# Side-chain replacements in a minibinder against a PadR-family regulator

The target was a DNA-binding transcriptional regulator of the PadR family, from Bacillota.

Target sequence: MNFDKNLLGGTTALLLLSLLSSQDMYGYEIIKELELRSDSSFQFKEGTLYPVLHKMENMGWLKSYLSKGDAGRERKYYQITVRGKKQLALEKEQWNVFTESVEKVVFGGQYELAR

Starting binder sequence: FDEFFEENYEFAKNARYFLEDVLEDKAGKDERALKYYSEFLYYKSLAESGKLSEKERIREYFKIWLDYFYN

Predicted starting complex, target first:
Amino acid sequence: MNFDKNLLGGTTALLLLSLLSSQDMYGYEIIKELELRSDSSFQFKEGTLYPVLHKMENMGWLKSYLSKGDAGRERKYYQITVRGKKQLALEKEQWNVFTESVEKVVFGGQYELAR
Amino acid sequence: FDEFFEENYEFAKNARYFLEDVLEDKAGKDERALKYYSEFLYYKSLAESGKLSEKERIREYFKIWLDYFYN
């Protein structure tokens, strides 16, 4: 299964860590929030996102816990760790460098006019 | 299947919560999701009544996972 398209490969961790840096969420809640904030521009299938969350937990960027929240049945919440916050900073920097590099190739001299 | 399940047991064990969340939300909107949610709840009930071990329950959940997301 392909979890990310090549174009989106470097941004999945950035997106997930960014959401979880503001509050803890359970897995399906994360999907709904990504869909809402992106106005459906990102097309993550449910079956592809959970494996990424699972891998990020194994890497120590996230941890999980069971909680009933308000509604009575237990859900698996994800929480960003200290290591995850450090990774988020790296992902943000990588994104900034990546986008600047792309713009230099695509727009050349006109890039300077846009900045 | 049995070998594949054993190799992916930890994934399957942890995926059940996500699977339940998705099916619960979609079952009111989609007949396919309702079918799989009914199966999920059936195995959950069997396990809670002592008629199905935890590993057996997770095995059935993993079948549902594969069918629902990859078929």

All structures and binding outcomes described here were computed, not measured.

## Round 1: E24K/Y70N

The binder was first modified through E24K/Y70N, and its predicted affinity fell sharply. In the starting design, Glu24 on helix 1 formed salt bridges with the target's Arg73 and Arg75, while Tyr70 on helix 3 hydrogen-bonded to the target backbone at Gly47. The variant could not be placed reliably. Charge repulsion at Lys24 and the shorter reach of Asn70 were both plausible causes. The starting design remained the current lead.

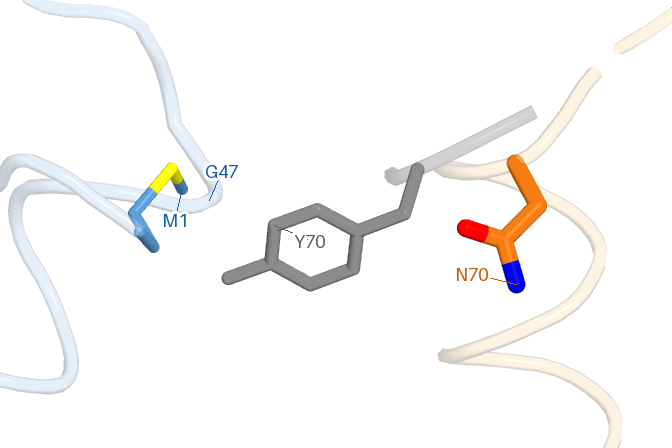
Y70N near target Met1 and Gly47, with the variant laid onto the earlier pose, the old side chain in gray, the new in orange and target residues in blue. Dashes in these pictures mark polar contacts in a single prediction; the description keeps to bonds found in a majority of the models.

## Round 2: N14D

Predicted affinity for the N14D variant went up. On binder helix 1, Asn14 had made a hydrogen bond to target Lys76 and a backbone hydrogen bond with target Tyr50. Asp14 instead lay against Lys76 in a salt bridge, suggesting that the benefit came from adding a complementary charge with little change in size. The replacement was carried forward.

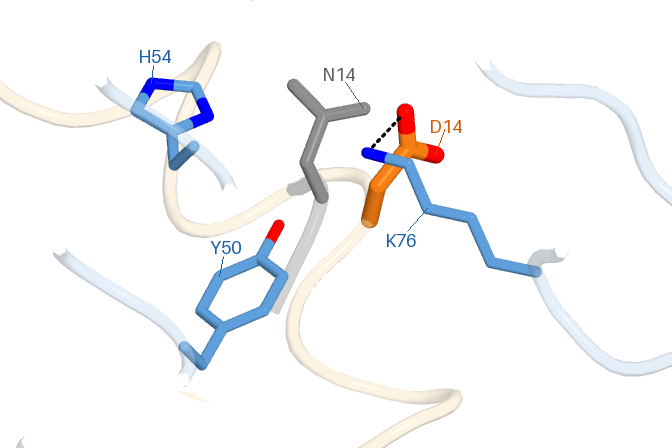
N14D with target Tyr50, His54 and Lys76.

## Round 3: F11H/E24R

For F11H/E24R, the computed binding outcome against the current lead was a large loss. The binder's Phe11 had rested on target Tyr50, Pro51 and His54, and its Glu24 had paired with target Arg73 and Arg75. No dependable pose emerged for the variant, which was discarded. Either the more polar ring or a positive charge facing the arginines could have been responsible.

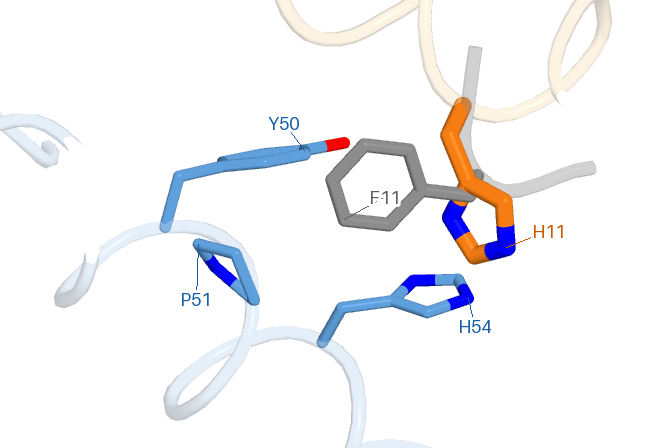
F11H beside target Tyr50, Pro51 and His54.

## Round 4: E10G/W65Y

Next to the current lead, the E10G/W65Y variant was predicted to bind better. Binder position 10 only grazed target His54, before and after. On helix 3, Trp65 had leaned on target Tyr50, whereas the smaller Tyr65 lightly brushed Glu46, Gly47, Tyr50 and Pro51. Target Tyr50 also exchanged its contact with binder Ala15 for one with Val22. These shifts did not clearly explain the gain, and both replacements were kept.

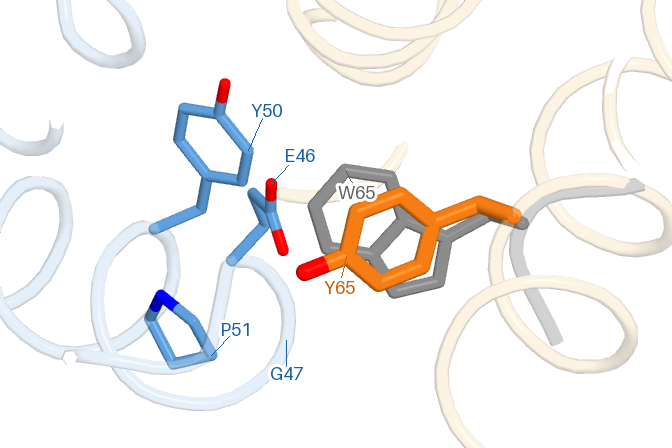
W65Y with target Glu46, Gly47, Tyr50 and Pro51.

## Round 5: F18I

With F18I installed, the design was modelled as a superior binder. Residue 18, on helix 1, met target Tyr50 in either form. Elsewhere, binder Phe11 gained a backbone hydrogen bond with target His54, and binder Lys26 and Tyr65 settled against target Tyr28 and Gly47, respectively. The compact, β-branched isoleucine may have let the surrounding surfaces fit more closely. This variant became the current lead.

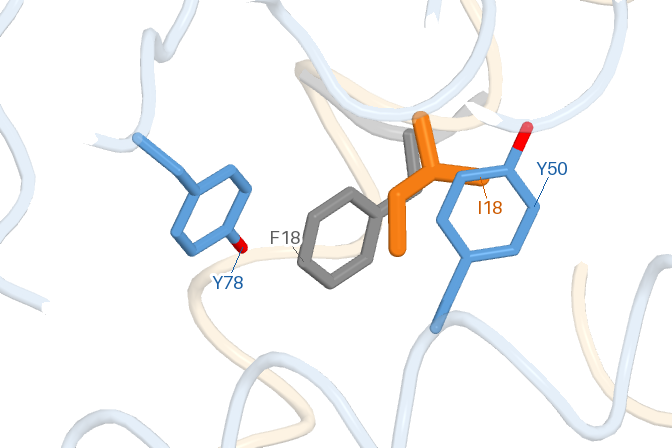
F18I near target Tyr50 and Tyr78.

## Round 6: F4I/Y65L

Relative to the current lead, F4I/Y65L made the design a poorer predicted binder. Binder Phe4 had lain against target Met1 and Phe3, and binder Tyr65 had touched target Gly47 and hydrogen-bonded to its backbone. Neither new residue held a stable contact, and leucine has no hydroxyl to offer. This round alone could not apportion the loss, and neither replacement was retained.

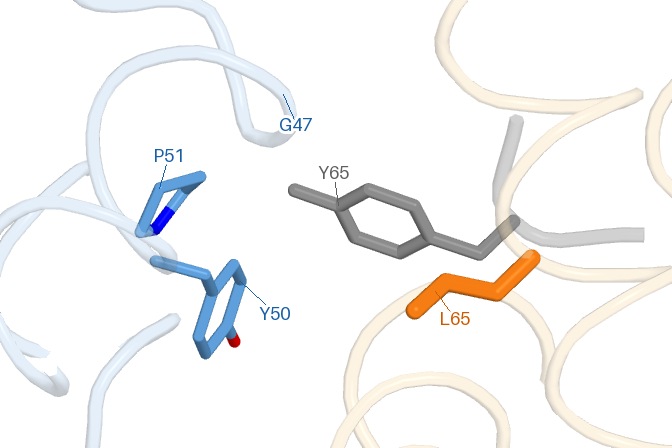
Y65L with target Gly47, Tyr50 and Pro51.

## Round 7: G10N

When the binder was modified through G10N, its predicted affinity held about steady. Like glycine, Asn10 only skimmed target His54, so the added amide apparently found no useful partner. Binder Phe11 lost its backbone hydrogen bond with His54, and binder Phe69 its contact with target Tyr50, at no evident cost. Gly10 stayed in the current lead.

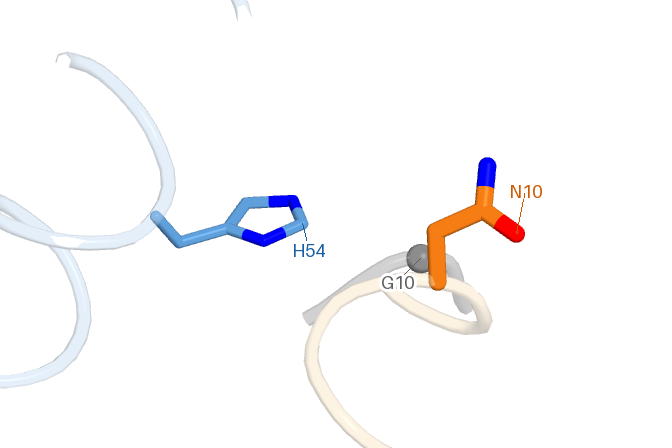
G10N next to target His54.

## Round 8: I18F/E24Q

Predicted affinity for the I18F/E24Q variant went down steeply. Binder Phe18 still met target Tyr50, but its return undid the favorable replacement of round 5. Binder Gln24 offered target Arg73 a neutral hydrogen bond in place of a salt bridge. The missing charge probably added to the cost of the reversion, although E24Q was not tested alone. The pair was dropped.

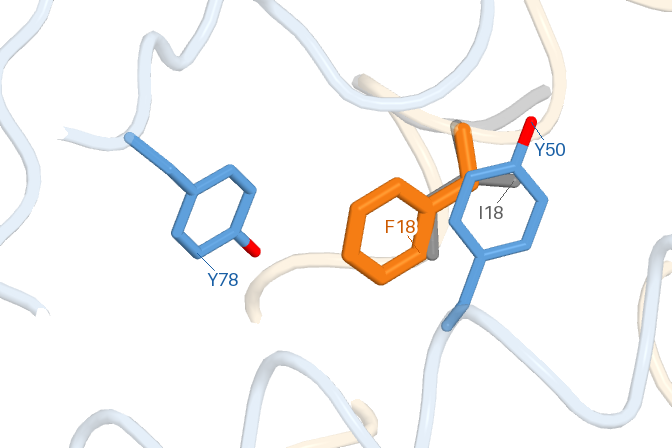
I18F near target Tyr50 and Tyr78.

## Round 9: F11N/F69H

The modelled binding outcome for F11N/F69H, compared with the current lead, was a heavy loss. Binder Phe11 had covered target Tyr50, Pro51 and His54, while Phe69 reached from helix 3 to target Glu46, Gly47 and Tyr50. Polar replacements presumably weakened the hydrophobic packing around Tyr50, but the variant's placement was too uncertain to show this. It was not kept.

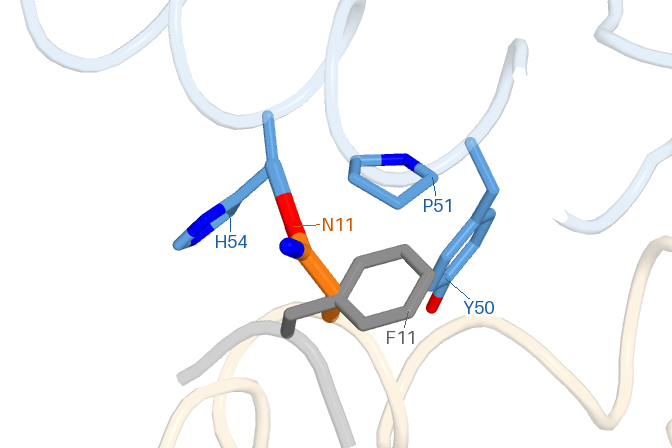
F11N with target Tyr50, Pro51 and His54.

## Round 10: D21Y

Next to the current lead, the D21Y variant was expected to bind far worse. On binder helix 1, Asp21 had sat against target Tyr26 and Tyr28 while forming salt bridges with Arg73 and Arg75. Tyr21 preserved the aromatic contacts but not the ionic ones, which suggested that a larger ring could not compensate for the carboxylate. Asp21 was retained.

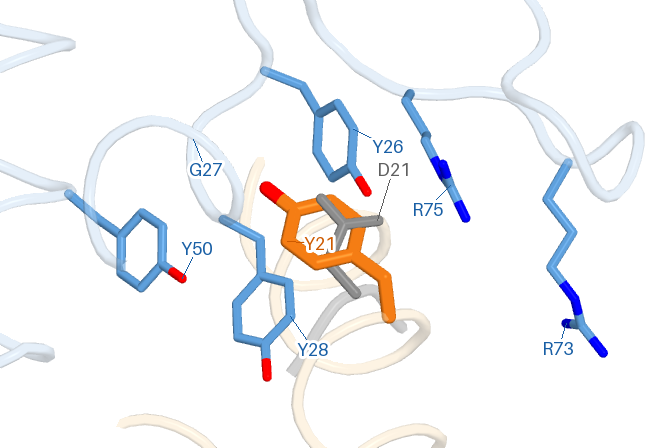
D21Y among target Tyr26, Gly27, Tyr28, Tyr50, Arg73 and Arg75.

## Round 11: D25R/K26F

With D25R/K26F installed, the design was predicted to be a markedly inferior binder. Binder Asp25 had hydrogen-bonded to target Tyr28, and binder Lys26 had lain along that ring while pairing with target Glu46. Arg25 still touched Tyr28 and took over the salt bridge, but the hydrogen bond disappeared and Phe26 hardly reached Glu46. Moving the positive charge apparently could not replace the original arrangement, which was kept.

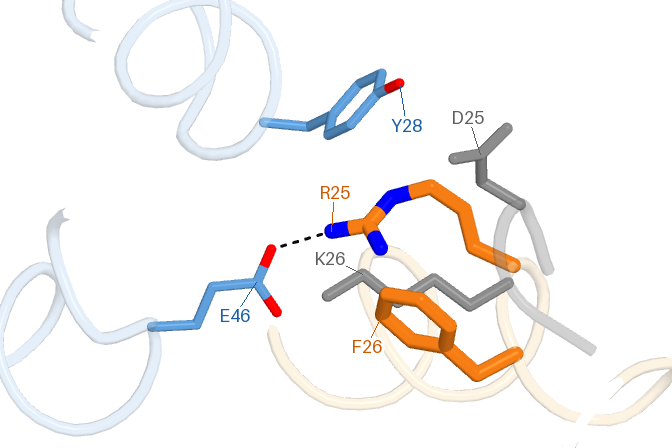
D25R/K26F with target Tyr28 and Glu46.

## Round 12: E20I

Relative to the current lead, E20I gave a much poorer binder in the predictions. Binder Glu20 had rested against target Arg73 in a salt bridge, whereas Ile20 merely brushed Arg75. The neighboring binder Asp21 also lost its bridge to Arg73, so Glu20 may have helped position that arginine for the other acidic residues. The replacement was rejected.

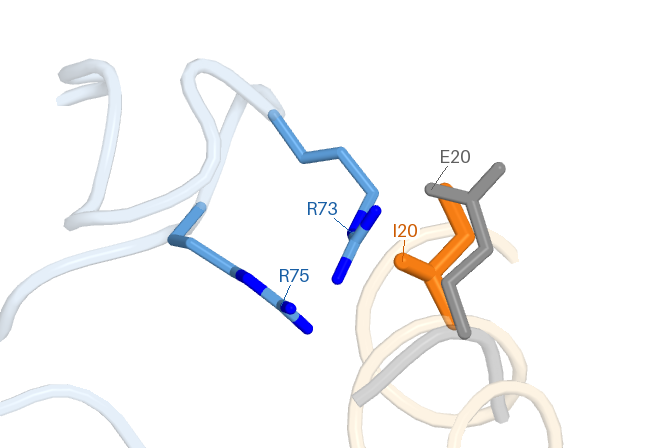
E20I beside target Arg73 and Arg75.

## Round 13: F11V

The binder was next modified through F11V, and its computed affinity fell. Val11 kept contact with target Pro51 and His54 but no longer reached Tyr50, which also lost contact with binder Phe69. Hydrophobic character alone seemed insufficient without a side chain large enough to span this patch. Phe11 remained in place.

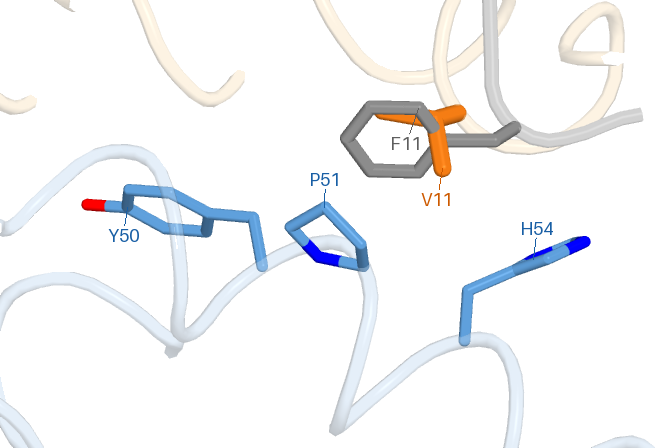
F11V with target Tyr50, Pro51 and His54.

## Round 14: F4I

Predicted affinity for the F4I variant stayed about the same. Binder Ile4 gave up the contacts with target Met1 and Phe3, which therefore appeared dispensable. By inference, the loss in round 6 came mainly from Y65L. The current lead kept Phe4.

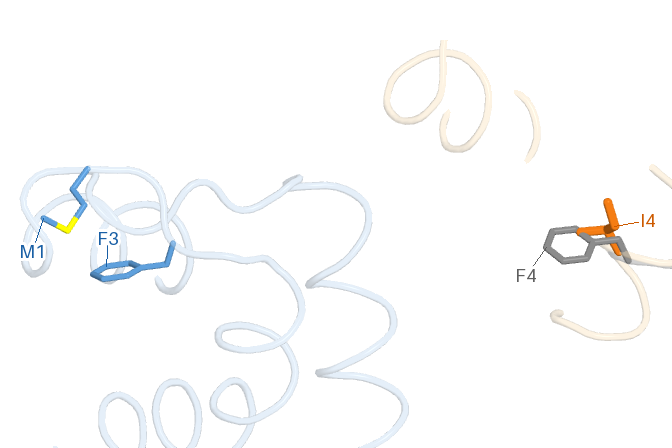
F4I near target Met1 and Phe3.

## Round 15: Y17L/F69H

For Y17L/F69H, the predicted binding outcome against the current lead was a loss. Binder Tyr17 had lain across Leu66 and Lys76 on the target's strands, which Leu17 scarcely reached. Binder His69 stayed against target Glu46 and Gly47 but lost Tyr50. Reduced packing at either position could have explained the result, and neither replacement was adopted.

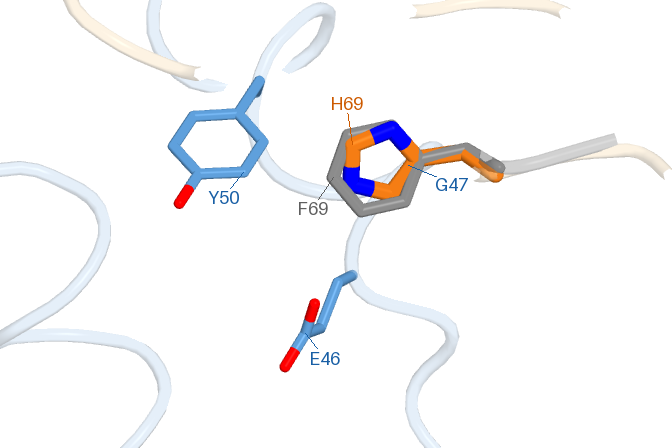
F69H with target Glu46, Gly47 and Tyr50.

## Round 16: E20L/D21E

Next to the current lead, the E20L/D21E variant was computed to bind worse. Binder Leu20 touched target Arg73 without pairing with its charge. The longer Glu21 hydrogen-bonded to target Tyr50 and the Tyr28 backbone but, despite remaining acidic, lost the salt bridges to Arg73 and Arg75. The new hydrogen bonds apparently did not offset these losses and that of binder Tyr65's hold on target Gly47. The variant was set aside.

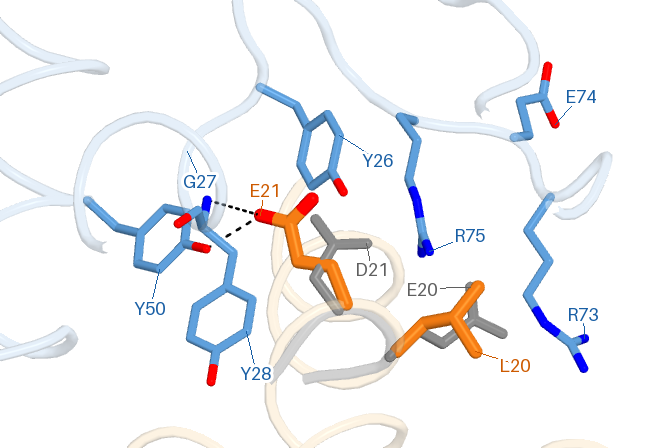
E20L/D21E among target Tyr26, Gly27, Tyr28, Tyr50, Arg73, Glu74 and Arg75.

## Round 17: G10E

With G10E installed, the design was modelled as a roughly equivalent binder. The restored Glu10 made only glancing contact with target His54. Because glycine, asparagine and glutamate fared alike here, the gain in round 4 most likely came from W65Y. The current lead was unchanged.

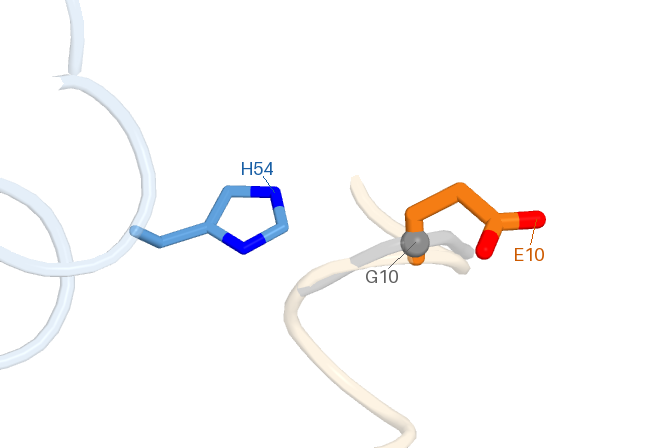
G10E next to target His54.

## Round 18: I18L

Relative to the current lead, I18L made the design a far poorer predicted binder. Leu18 touched target Tyr28 and Glu46 as well as Tyr50, yet the contacts gained in round 5 by binder Phe11, Lys26 and Tyr65 vanished. Since both leucine and phenylalanine fared worse than isoleucine, β-branching may have suited this site, although the contacts did not explain the size of the loss. Ile18 was kept.

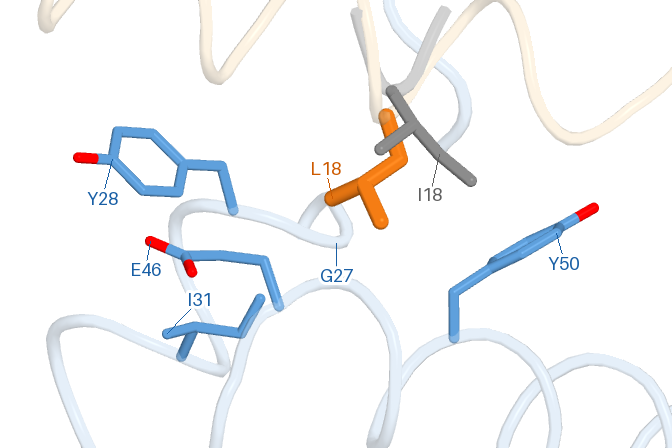
I18L with target Gly27, Tyr28, Ile31, Glu46 and Tyr50.

## The final design and the target's preferences

The best design was that of round 5, which carried E10G/N14D/F18I/W65Y and was predicted to bind far better than the starting design, with a confidently modelled interface.

Final binder sequence: FDEFFEENYGFAKDARYILEDVLEDKAGKDERALKYYSEFLYYKSLAESGKLSEKERIREYFKIYLDYFYN

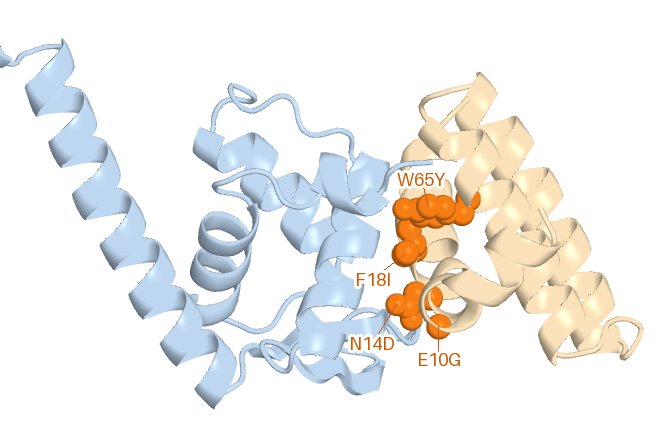
The whole final complex, with the target in pale blue, the binder in pale orange and side chains that differ from the start as orange spheres.

The predictions favored an acidic face on binder helix 1, with Asp14 paired to target Lys76, Glu20 and Glu24 to Arg73, and Asp21 to Arg73 and Arg75. Around target Tyr50 they favored particular shapes: an aromatic ring at binder position 11, isoleucine at 18 and, by inference, tyrosine at 65, able to hydrogen-bond to the target's Gly47 backbone. Support for the binder's Tyr17, Glu24, Asp25, Lys26, Phe69 and Tyr70 came only from paired replacements, while positions 4 and 10 tolerated those tried.

The changes to avoid, on these predictions, were removing or reversing the binder's negative charges opposite the target's arginines, making binder position 11 smaller or more polar, and treating hydrophobic residues at position 18 as interchangeable.